The target was UPF0127 protein PYRAB11210 from Pyrococcus abyssi.

Target sequence: MGVIINESKSVKWEGKVEIADNFIKRAFGFMLRNPGHALIFILPFETRFNATIHGFFMLKSIDVIFLDSEKTVVDVTTLRPWRIYVPKKAAKYVIEGPVGLRKVLKVEVGDKVEWIT

Starting antibody Fv, numbered sequentially along each chain: VH: QVQLVESGGGVVRPGRSLRLSCAASGFNFITLMMNWVRQAPGKGLEWVAYIMADGSEKYYRDSVKGRFTISRDDSKNTLYLQMNSLRTEDTAVYYCARGPMKDREKKGDDEIKAVWGLGTTVTVSS VL: DIVMTQSPLSLSVTPGEPASISCRSSQSDVDDDQLPVVDWYLQKPGHSPQLLIYLVFYRASGVPDRFSGSGSGTEYTLKISRVEAEDVGVYYCMQSGEPVLTFGQGTKLEIK

Predicted structure:
Amino acid sequence: MGVIINESKSVKWEGKVEIADNFIKRAFGFMLRNPGHALIFILPFETRFNATIHGFFMLKSIDVIFLDSEKTVVDVTTLRPWRIYVPKKAAKYVIEGPVGLRKVLKVEVGDKVEWIT
Amino acid sequence: QVQLVESGGGVVRPGRSLRLSCAASGFNFITLMMNWVRQAPGKGLEWVAYIMADGSEKYYRDSVKGRFTISRDDSKNTLYLQMNSLRTEDTAVYYCARGPMKDREKKGDDEIKAVWGLGTTVTVSS
Amino acid sequence: DIVMTQSPLSLSVTPGEPASISCRSSQSDVDDDQLPVVDWYLQKPGHSPQLLIYLVFYRASGVPDRFSGSGSGTEYTLKISRVEAEDVGVYYCMQSGEPVLTFGQGTKLEIK
């Protein structure tokens, strides 16, 4: 169990939080098996094009939060199944979770976000 | 190296059945979704079916639903297509295919390349 | 089901000249910010199809950088900046959508 925290608004989301630390997690995520979990992608540097996300094999929409290297929110979307989204700004961290994650966290561009796995 | 080999094609009359097999080698079959794609003589490519890596979901084009069944045997690294109630419009070369897979958010570091077999011919005629 | 309509269906190109092939998706609920999954394949004469572009934008490994993909809304494009003799064959777009995968009709590319 873990937590995702919007420090700017003092709200949190509690649930299973995992780091995408191998190719299978990075390629498939939890979209086929456990869509209620949060998954965090850590990129080697801030990037826009390589922070592009895809919903290939997804059965349900997911909430996606893009963070720069200082863990400041730079973009937020709800990704539909079988779609591709290019973030509007470069990101280093990408948080994926069930629809509702962005509402619970009240995330807006400029907010600071942290997590505990 | 990485290889997909189809077999089981042949000439049959309408209403009969055939079972196609696709033997996979050179990669970790159990982790990947697999496809059947067909091409009628002189025509374009037409997707037939796919099966998810864990076998949990199977999807078919409308024209084959209820007649064709895709399956996989991960212990034998083999994909199957059971074709029942064959029709003349099912006449085609049938390809086994593995699509590409790339990091959802990280492009360019790791990838699984697309691979197609050479195909097996199914002819349905009176 | 989704229909992918390719244009042109046939293309004759002088070597060294550019070529452009488009696909239009029949999918009506397209969000401008979230693109459908579209891939591009080439089938050379006598061969199985080979992947050129996937996820709208990305070249498959080993594909020359004269091939590029783009798209927005319902329109998706494969461009070849300078056509070479080895590029002859039939080009297909494919949209992946739940639950159906759909190929375009194909575009035959020939050398003038």
């Amino acid at each position: 169990m873990g937590v995702i925290i919007n420090e700017s608004k003092s709200v949190k989301w509690e649930g299973k939080v995992e780091i995408a630390d191998n190719f299978i997690k990075r390629a498939f995520g939890f979209m086929l098996r456990n869509p209620g979990h949060a998954l965090i992608f850590i990129l080697p540097f801030e990037t826009r094009f390589n922070a592009t996300i895809h919903g290939f094999f997804m059965l349900k929409s997911i909430d996606v939060i893009f963070l720069d290297s200082e863990k400041t929110v730079v973009d937020v979307t709800t990704l539909r199944p079988w779609r591709i989204y290019v973030p509007k700004k470069a990101a280093k961290y990408v948080i994926e979770g069930p629809v509702g994650l962005r509402k619970v966290l009240k995330v807006e561009v400029g907010d600071k976000v942290e997590w505990i796995t | 190296q990485v290889q997909l080999v189809e077999s089981g094609g042949g000439v049959v009359r309408p209403g009969r059945s055939l079972r196609l097999s696709c033997a996979a080698s050179g990669f970790n079959f159990i982790t990947l979704m697999m496809n059947w794609v067909r091409q009628a003589p002189g025509k374009g490519l037409e997707w037939v079916a796919y099966i998810m890596a864990d076998g949990s979901e199977k999807y078919y084009r409308d024209s084959v639903k209820g007649r064709f069944t895709i399956s996989r045997d991960d212990s034998k690294n083999t994909l199957y297509l059971q074709m029942n109630s064959l029709r003349t419009e099912d006449t085609a070369v049938y390809y086994c295919a593995r699509g590409p897979m790339k990091d959802r958010e990280k492009k360019g570091d790791d990838e699984i390349k697309a691979v197609w077999g050479l195909g097996t011919t199914v002819t349905v005629s009176s | 089901d989704i229909v992918m309509t390719q244009s042109p269906l046939s293309l004759s190109v002088t070597p060294g000249e550019p070529a452009s092939i488009s696909c239009r998706s029949s999918q009506s609920d397209v969000d401008d910010d979230q693109l459908p999954v579209v891939d591009w394949y080439l089938q050379k004469p006598g061969h199985s199809p080979q992947l050129l572009i996937y996820l709208v934008f990305y070249r498959a490994s080993g594909v020359p950088d004269r091939f590029s993909g783009s798209g927005s809304g319902t329109e998706y494009t494969l461009k070849i900046s300078r056509v070479e003799a080895e590029d002859v064959g039939v080009y297909y777009c494919m949209q992946s959508g739940e639950p159906v995968l759909t190929f375009g009709q194909g575009t035959k590319l020939e050398i003038k």

No experiments stand behind these structures or binding outcomes; all are computed predictions.

## Candidate 1

Swapping in VH E105Y, VL P36D and VL G97S seemed binding-neutral in the prediction. The pose shifted, and VH 105 traded packing on target F41 for a backbone hydrogen bond to target H54. VL D36 gained a salt bridge to target R83 while VL D29 lost its own, so gains and losses may have cancelled. None of the swaps was kept.

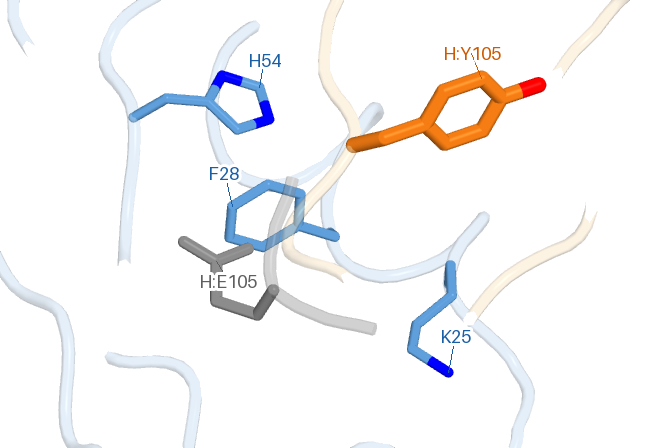
VH E105Y near target K25, F28 and H54, with the old binder laid onto the new pose (old side chain gray, new orange, target residues blue). In every panel, a dashed line is a polar contact in that particular model; a bond that most other predictions lack is treated as absent in the text.

## Candidate 2

The VH G99H, VL Y58F variant's predicted affinity rose above the running best. The histidine reached target F56, where glycine had made no steady contact. Without its hydroxyl, VL 58 lost a hydrogen bond to the target F49 backbone but packed against both F49 and T52. Either gain in packing could have contributed, and both swaps were carried forward.

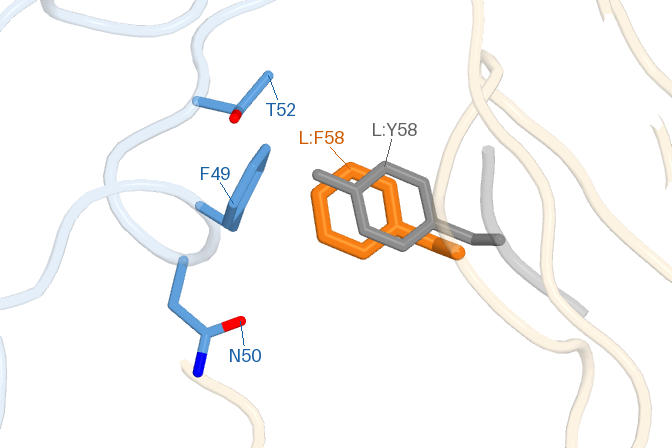
VL Y58F beside target F49, N50 and T52.

## Candidate 3

The binder was modified through VH E105Y and VH K107Y, and its computed affinity rose. VH E105 had lain against target R26; the tyrosine settled among target F41, L43, A51, I53 and V94 and hydrogen-bonded to E96. VH 107 kept target P44 and added R26 and L43. Filling the hydrophobic pocket probably helped, something the same tyrosine had not done in candidate 1. Both swaps were kept.

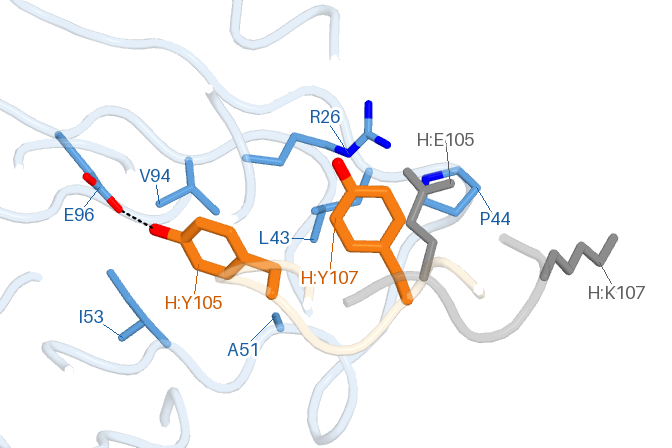
VH E105Y and K107Y among target R26, L43, P44, I53, V94 and E96, with the old binder laid onto the new pose.

## Candidate 4

Introducing VL D33W and VL G97L seemed to hurt predicted binding. The tryptophan lay against target Y85 and K88 but gave up the aspartate's salt bridge to K88, while the leucine only grazed target W82 and R83. VH D110 also lost its bridge to target R26. Lost charge pairing may explain the decline, and the pair was dropped.

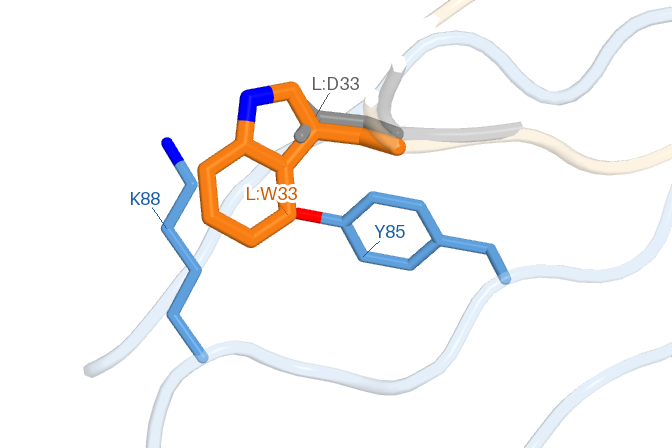
VL D33W beside target Y85 and K88.

## Candidate 5

The VH Y105W, VL Q34D variant's modelled affinity sank below the running best. Tryptophan, perhaps too bulky for the pocket, lost target A51, I53, V94 and E96 and leaned toward R26 and P44. VL D34 formed salt bridges with target R80 and R83, but forfeited the glutamine's packing and its hydrogen bonds to target T77, T78, R80 and R83. Either loss could have been responsible, and neither swap was retained.

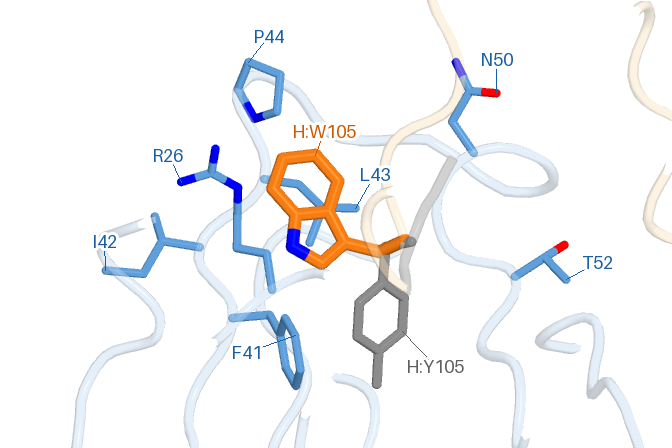
VH Y105W near target R26, F41, L43 and P44.

## Candidate 6

With VH R104L and VL D29Y, expected affinity held steady. Leucine rested on target T52 and H54, lacking the arginine's hydrogen bonds to target R26 and H54 and its salt bridge to E96. VL 29 exchanged bridges to target R80 and R83 for packing on R83. The contacts did not explain why these polar losses cost so little. The running best stood.

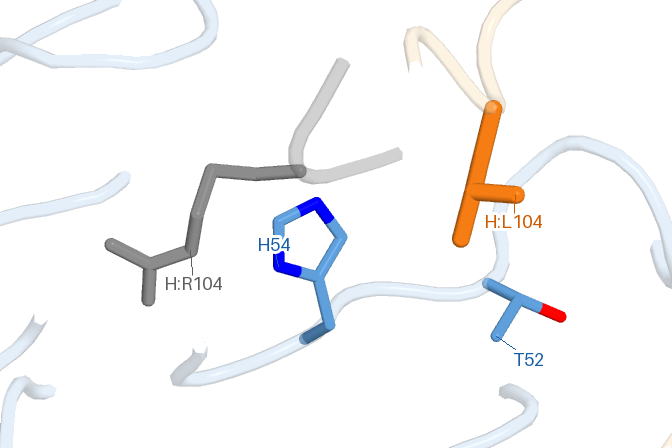
VH R104L beside target T52 and H54, with the old binder laid onto the new pose.

## Candidate 7

Pairing VH K106A with VH D110G appeared to weaken predicted binding. The backbone hydrogen bond from VH 106 moved from target N50 to T52. Glycine at VH 110 lost the salt bridge to target R26 and most of the contact with F23. That loss was a plausible cause, though it was not tested alone, and both swaps were discarded.

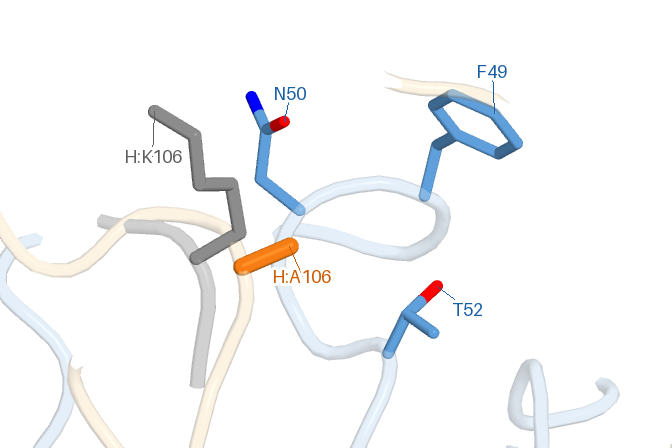
VH K106A beside target F49, N50 and T52.

## Candidate 8

The VH M52I, VH Y105I variant's computed affinity stayed level with the running best. VH 52 kept target F57 and added L32. VH I105 touched the same hydrophobic pocket residues as the tyrosine, without the hydrogen bond to target E96, suggesting that filling the pocket mattered more than that bond. Neither swap was adopted.

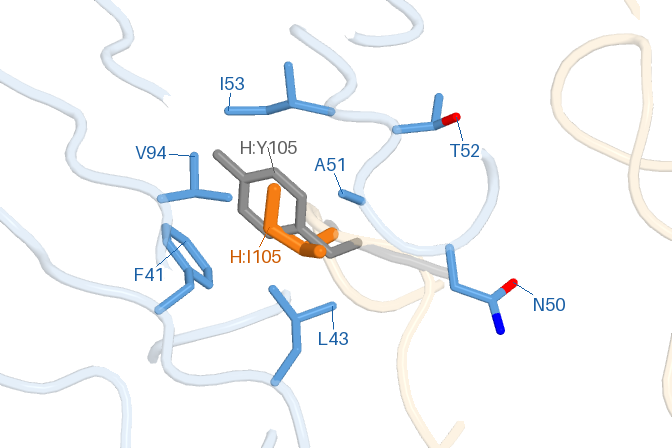
VH Y105I among target F41, L43, A51, I53 and V94.

## Candidate 9

The binder received VH M101H, K106Q and Y107L, and its predicted affinity was about unchanged. VH H101 hydrogen-bonded to the target A27 backbone but lost methionine's contacts with target H54 and F57. VH Q106 preserved the main-chain bond to target N50, which needs no particular side chain. VH L107 left target R26 for F45, T47 and N50. The set was not kept.

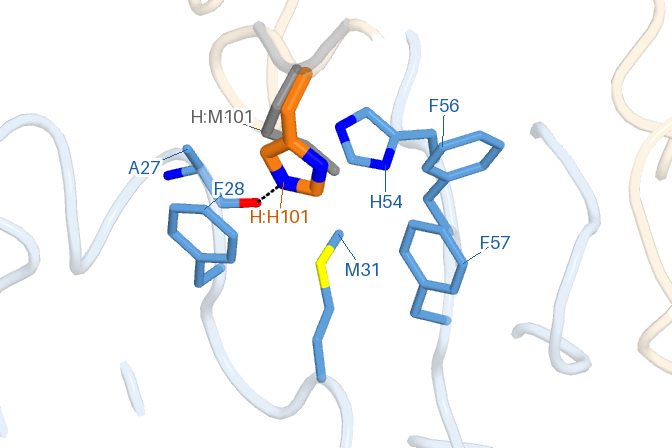
VH M101H among target A27, F28, M31, H54, F56 and F57.

## Candidate 10

Together, VH M33L and VL L35V looked neutral for modelled binding. VH 33 still rested on target F57, and VL 35 retained both its packing and its main-chain hydrogen bond with target I84. Similar nonpolar side chains apparently did the same jobs here, and the running best remained in place.

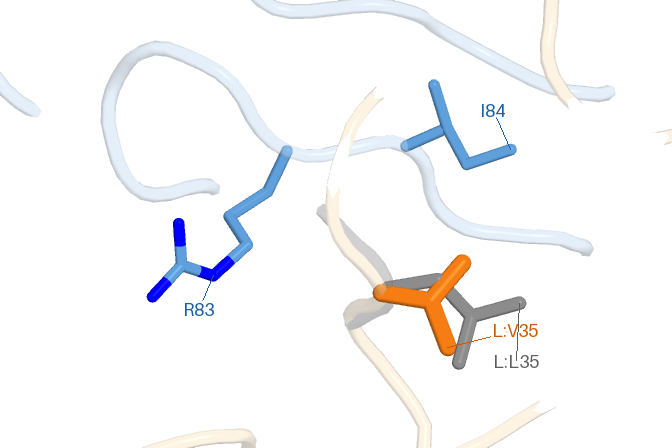
VL L35V beside target R83 and I84.

## Candidate 11

The variant with VH K102Y, VH D110G and VL G97S roughly matched the running best in expected affinity. VH 102 went from a backbone hydrogen bond with target H54 to packing against it, and VL S97 only brushed target W82. VH G110 gave up target F23 and R26, so that loss was evidently tolerable in some settings, perhaps offset here by a new salt bridge from VH E57 to target R33. Nothing was carried forward.

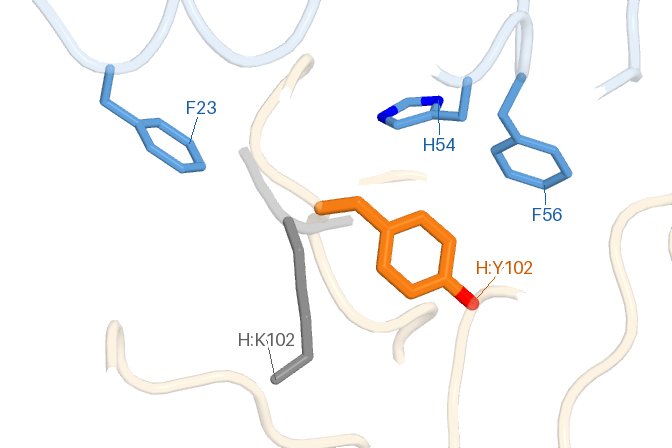
VH K102Y near target F23, H54 and F56.

## Candidate 12

The binder was altered through VL L35V and VL G97S, and its predicted affinity fell. Local contacts offered no explanation: VL 35 still held target I84, and VL 97 still skimmed target W82. Farther away, VH Y50, H99 and M101 lost target W82, F57 and F56, respectively. Each swap had appeared in a neutral candidate, so their effects seemed to depend on context. Both were dropped.

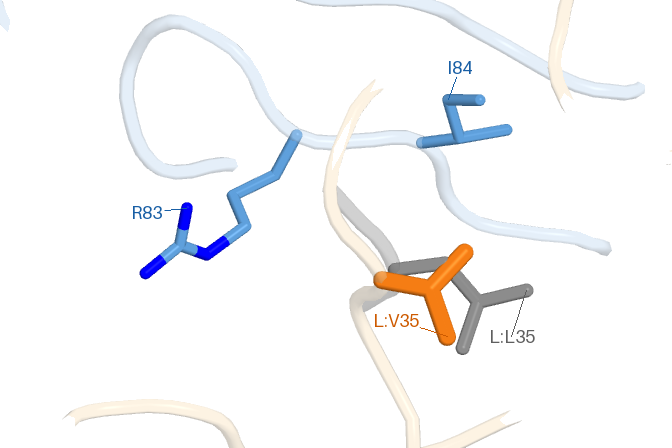
VL L35V with target R83 and I84.

## Candidate 13

Combining VH Y105L with VL Q27E seemed to leave computed binding as it was. Like isoleucine, leucine kept the hydrophobic pocket contacts without bonding to target E96, again suggesting that a ring was optional. VL E27 turned a marginal contact with target R83 into a salt bridge, but the pair brought no net gain and was not kept.

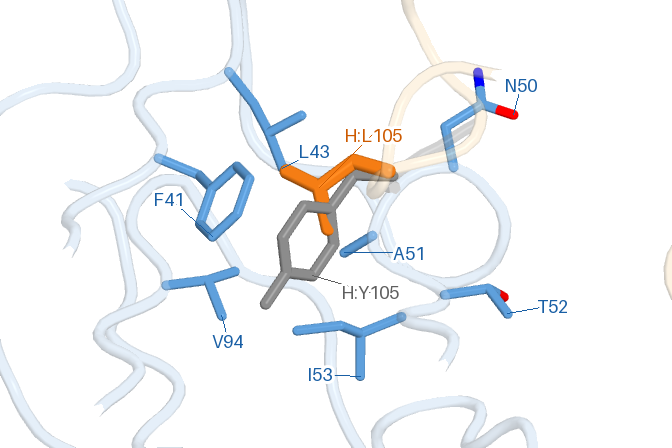
VH Y105L among target F41, L43, A51, I53 and V94.

## Candidate 14

The VH M101Y, VL V37I variant's predicted affinity climbed above the running best. VH Y101 kept only target H54 and F56 from methionine's broader footprint. The slightly larger VL I37 added target I84 to its contacts with F56, W82 and R83. Aromatic pairing or a snugger aliphatic fit may have outweighed the lost contacts. Both swaps were carried forward.

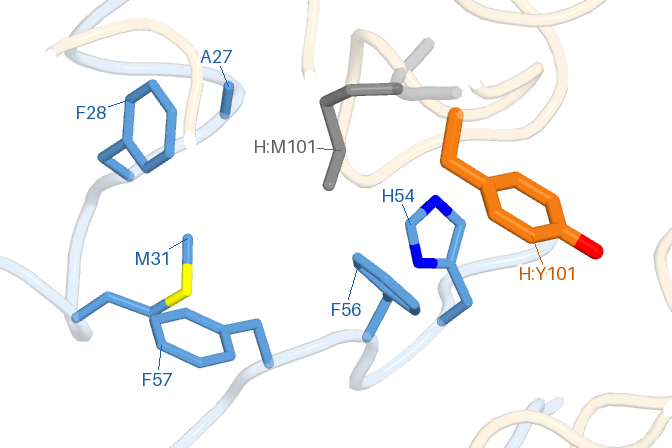
VH M101Y near target A27, F28, M31, H54, F56 and F57.

## Candidate 15

After VH T31Y and VH D54W were introduced, modelled affinity held steady. VH 31 extended from target F23 to I24, and VH 54, previously without a stable contact, reached target F28 and L32. Meanwhile VH M52 lost target F28 and VH Y50 lost target F57, so the added rings may merely have redistributed the packing. Neither was retained.

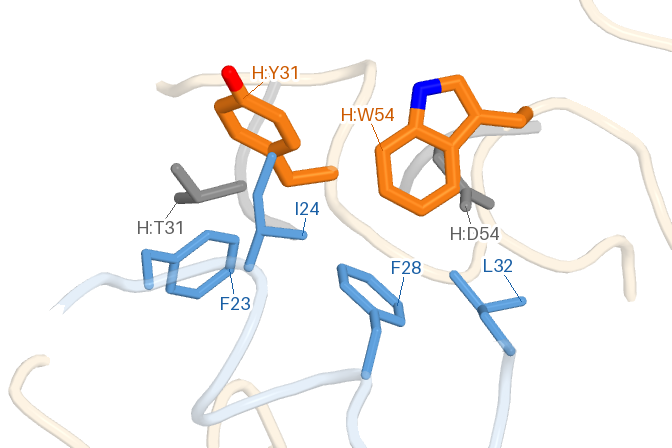
VH D54W and T31Y near target F23, I24, F28 and L32.

## Candidate 16

Swapping in VH K102Y, VH D103E and VL P36D seemed to help predicted binding slightly. VH Y102 kept target F23 and added packing on A27 and a main-chain hydrogen bond with F28. VH E103 preserved the aspartate's contacts, including the salt bridge to target R26. VL D36 bridged to target R83, which proline had only grazed, although VL D31 lost its own bridge there. No single swap could be credited, and all were kept.

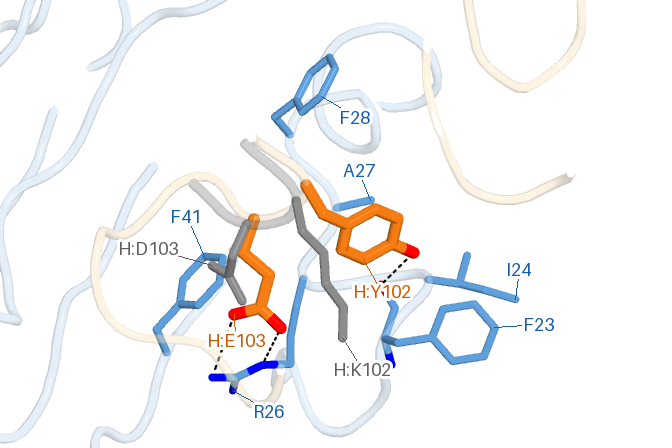
VH D103E and K102Y near target F23, R26, A27 and F28.

## Overall best design

Candidate 16 was the overall best, with predicted binding far better than the start. It carried VH G99H, M101Y, K102Y, D103E, E105Y and K107Y, and VL P36D, V37I and Y58F.

Final sequences: VH: QVQLVESGGGVVRPGRSLRLSCAASGFNFITLMMNWVRQAPGKGLEWVAYIMADGSEKYYRDSVKGRFTISRDDSKNTLYLQMNSLRTEDTAVYYCARHPYYERYKYGDDEIKAVWGLGTTVTVSS VL: DIVMTQSPLSLSVTPGEPASISCRSSQSDVDDDQLDIVDWYLQKPGHSPQLLIYLVFFRASGVPDRFSGSGSGTEYTLKISRVEAEDVGVYYCMQSGEPVLTFGQGTKLEIK

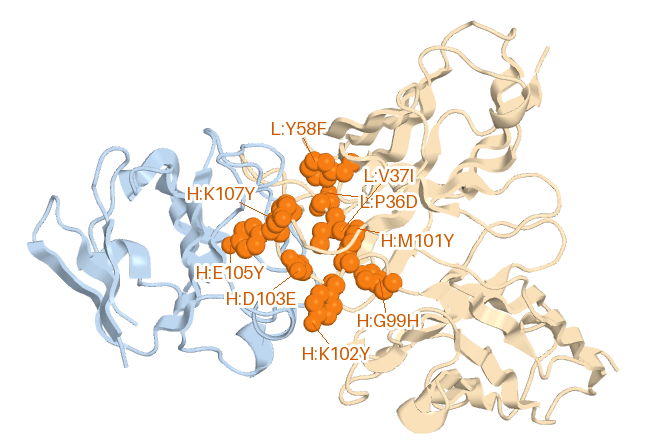
The whole final complex, with the target pale blue, the binder pale orange and side chains that differ from the start as orange spheres.

## What the predictions favored

The predictions favored a hydrophobic side chain at VH 105, seated among target F41, A51, I53 and V94. Tyrosine arrived with VH Y107, and candidates with leucine or isoleucine at VH 105 did about as well. Around target F56, W82 and I84, the favored designs placed rings at VH 99 and 101 and isoleucine at VL 37, while VL F58 covered target F49.

Polar contacts surrounded this packing. Acids at VH 103 and VL 29, 36 and 33 met target R26, R80, R83 and K88, respectively, and VL Q34 hydrogen-bonded to target T77, T78 and R80. VH R104 paired with target E96, although a candidate with leucine there held level.

The combinations to avoid were VH Y105W with VL Q34D, VL D33W with G97L, VH K106A with D110G, and VL L35V with G97S. All but the last removed a salt bridge or hydrogen-bond network at a swapped position. No candidate that replaced VL G97 improved, and extra rings or salt bridges did not reliably raise predicted affinity.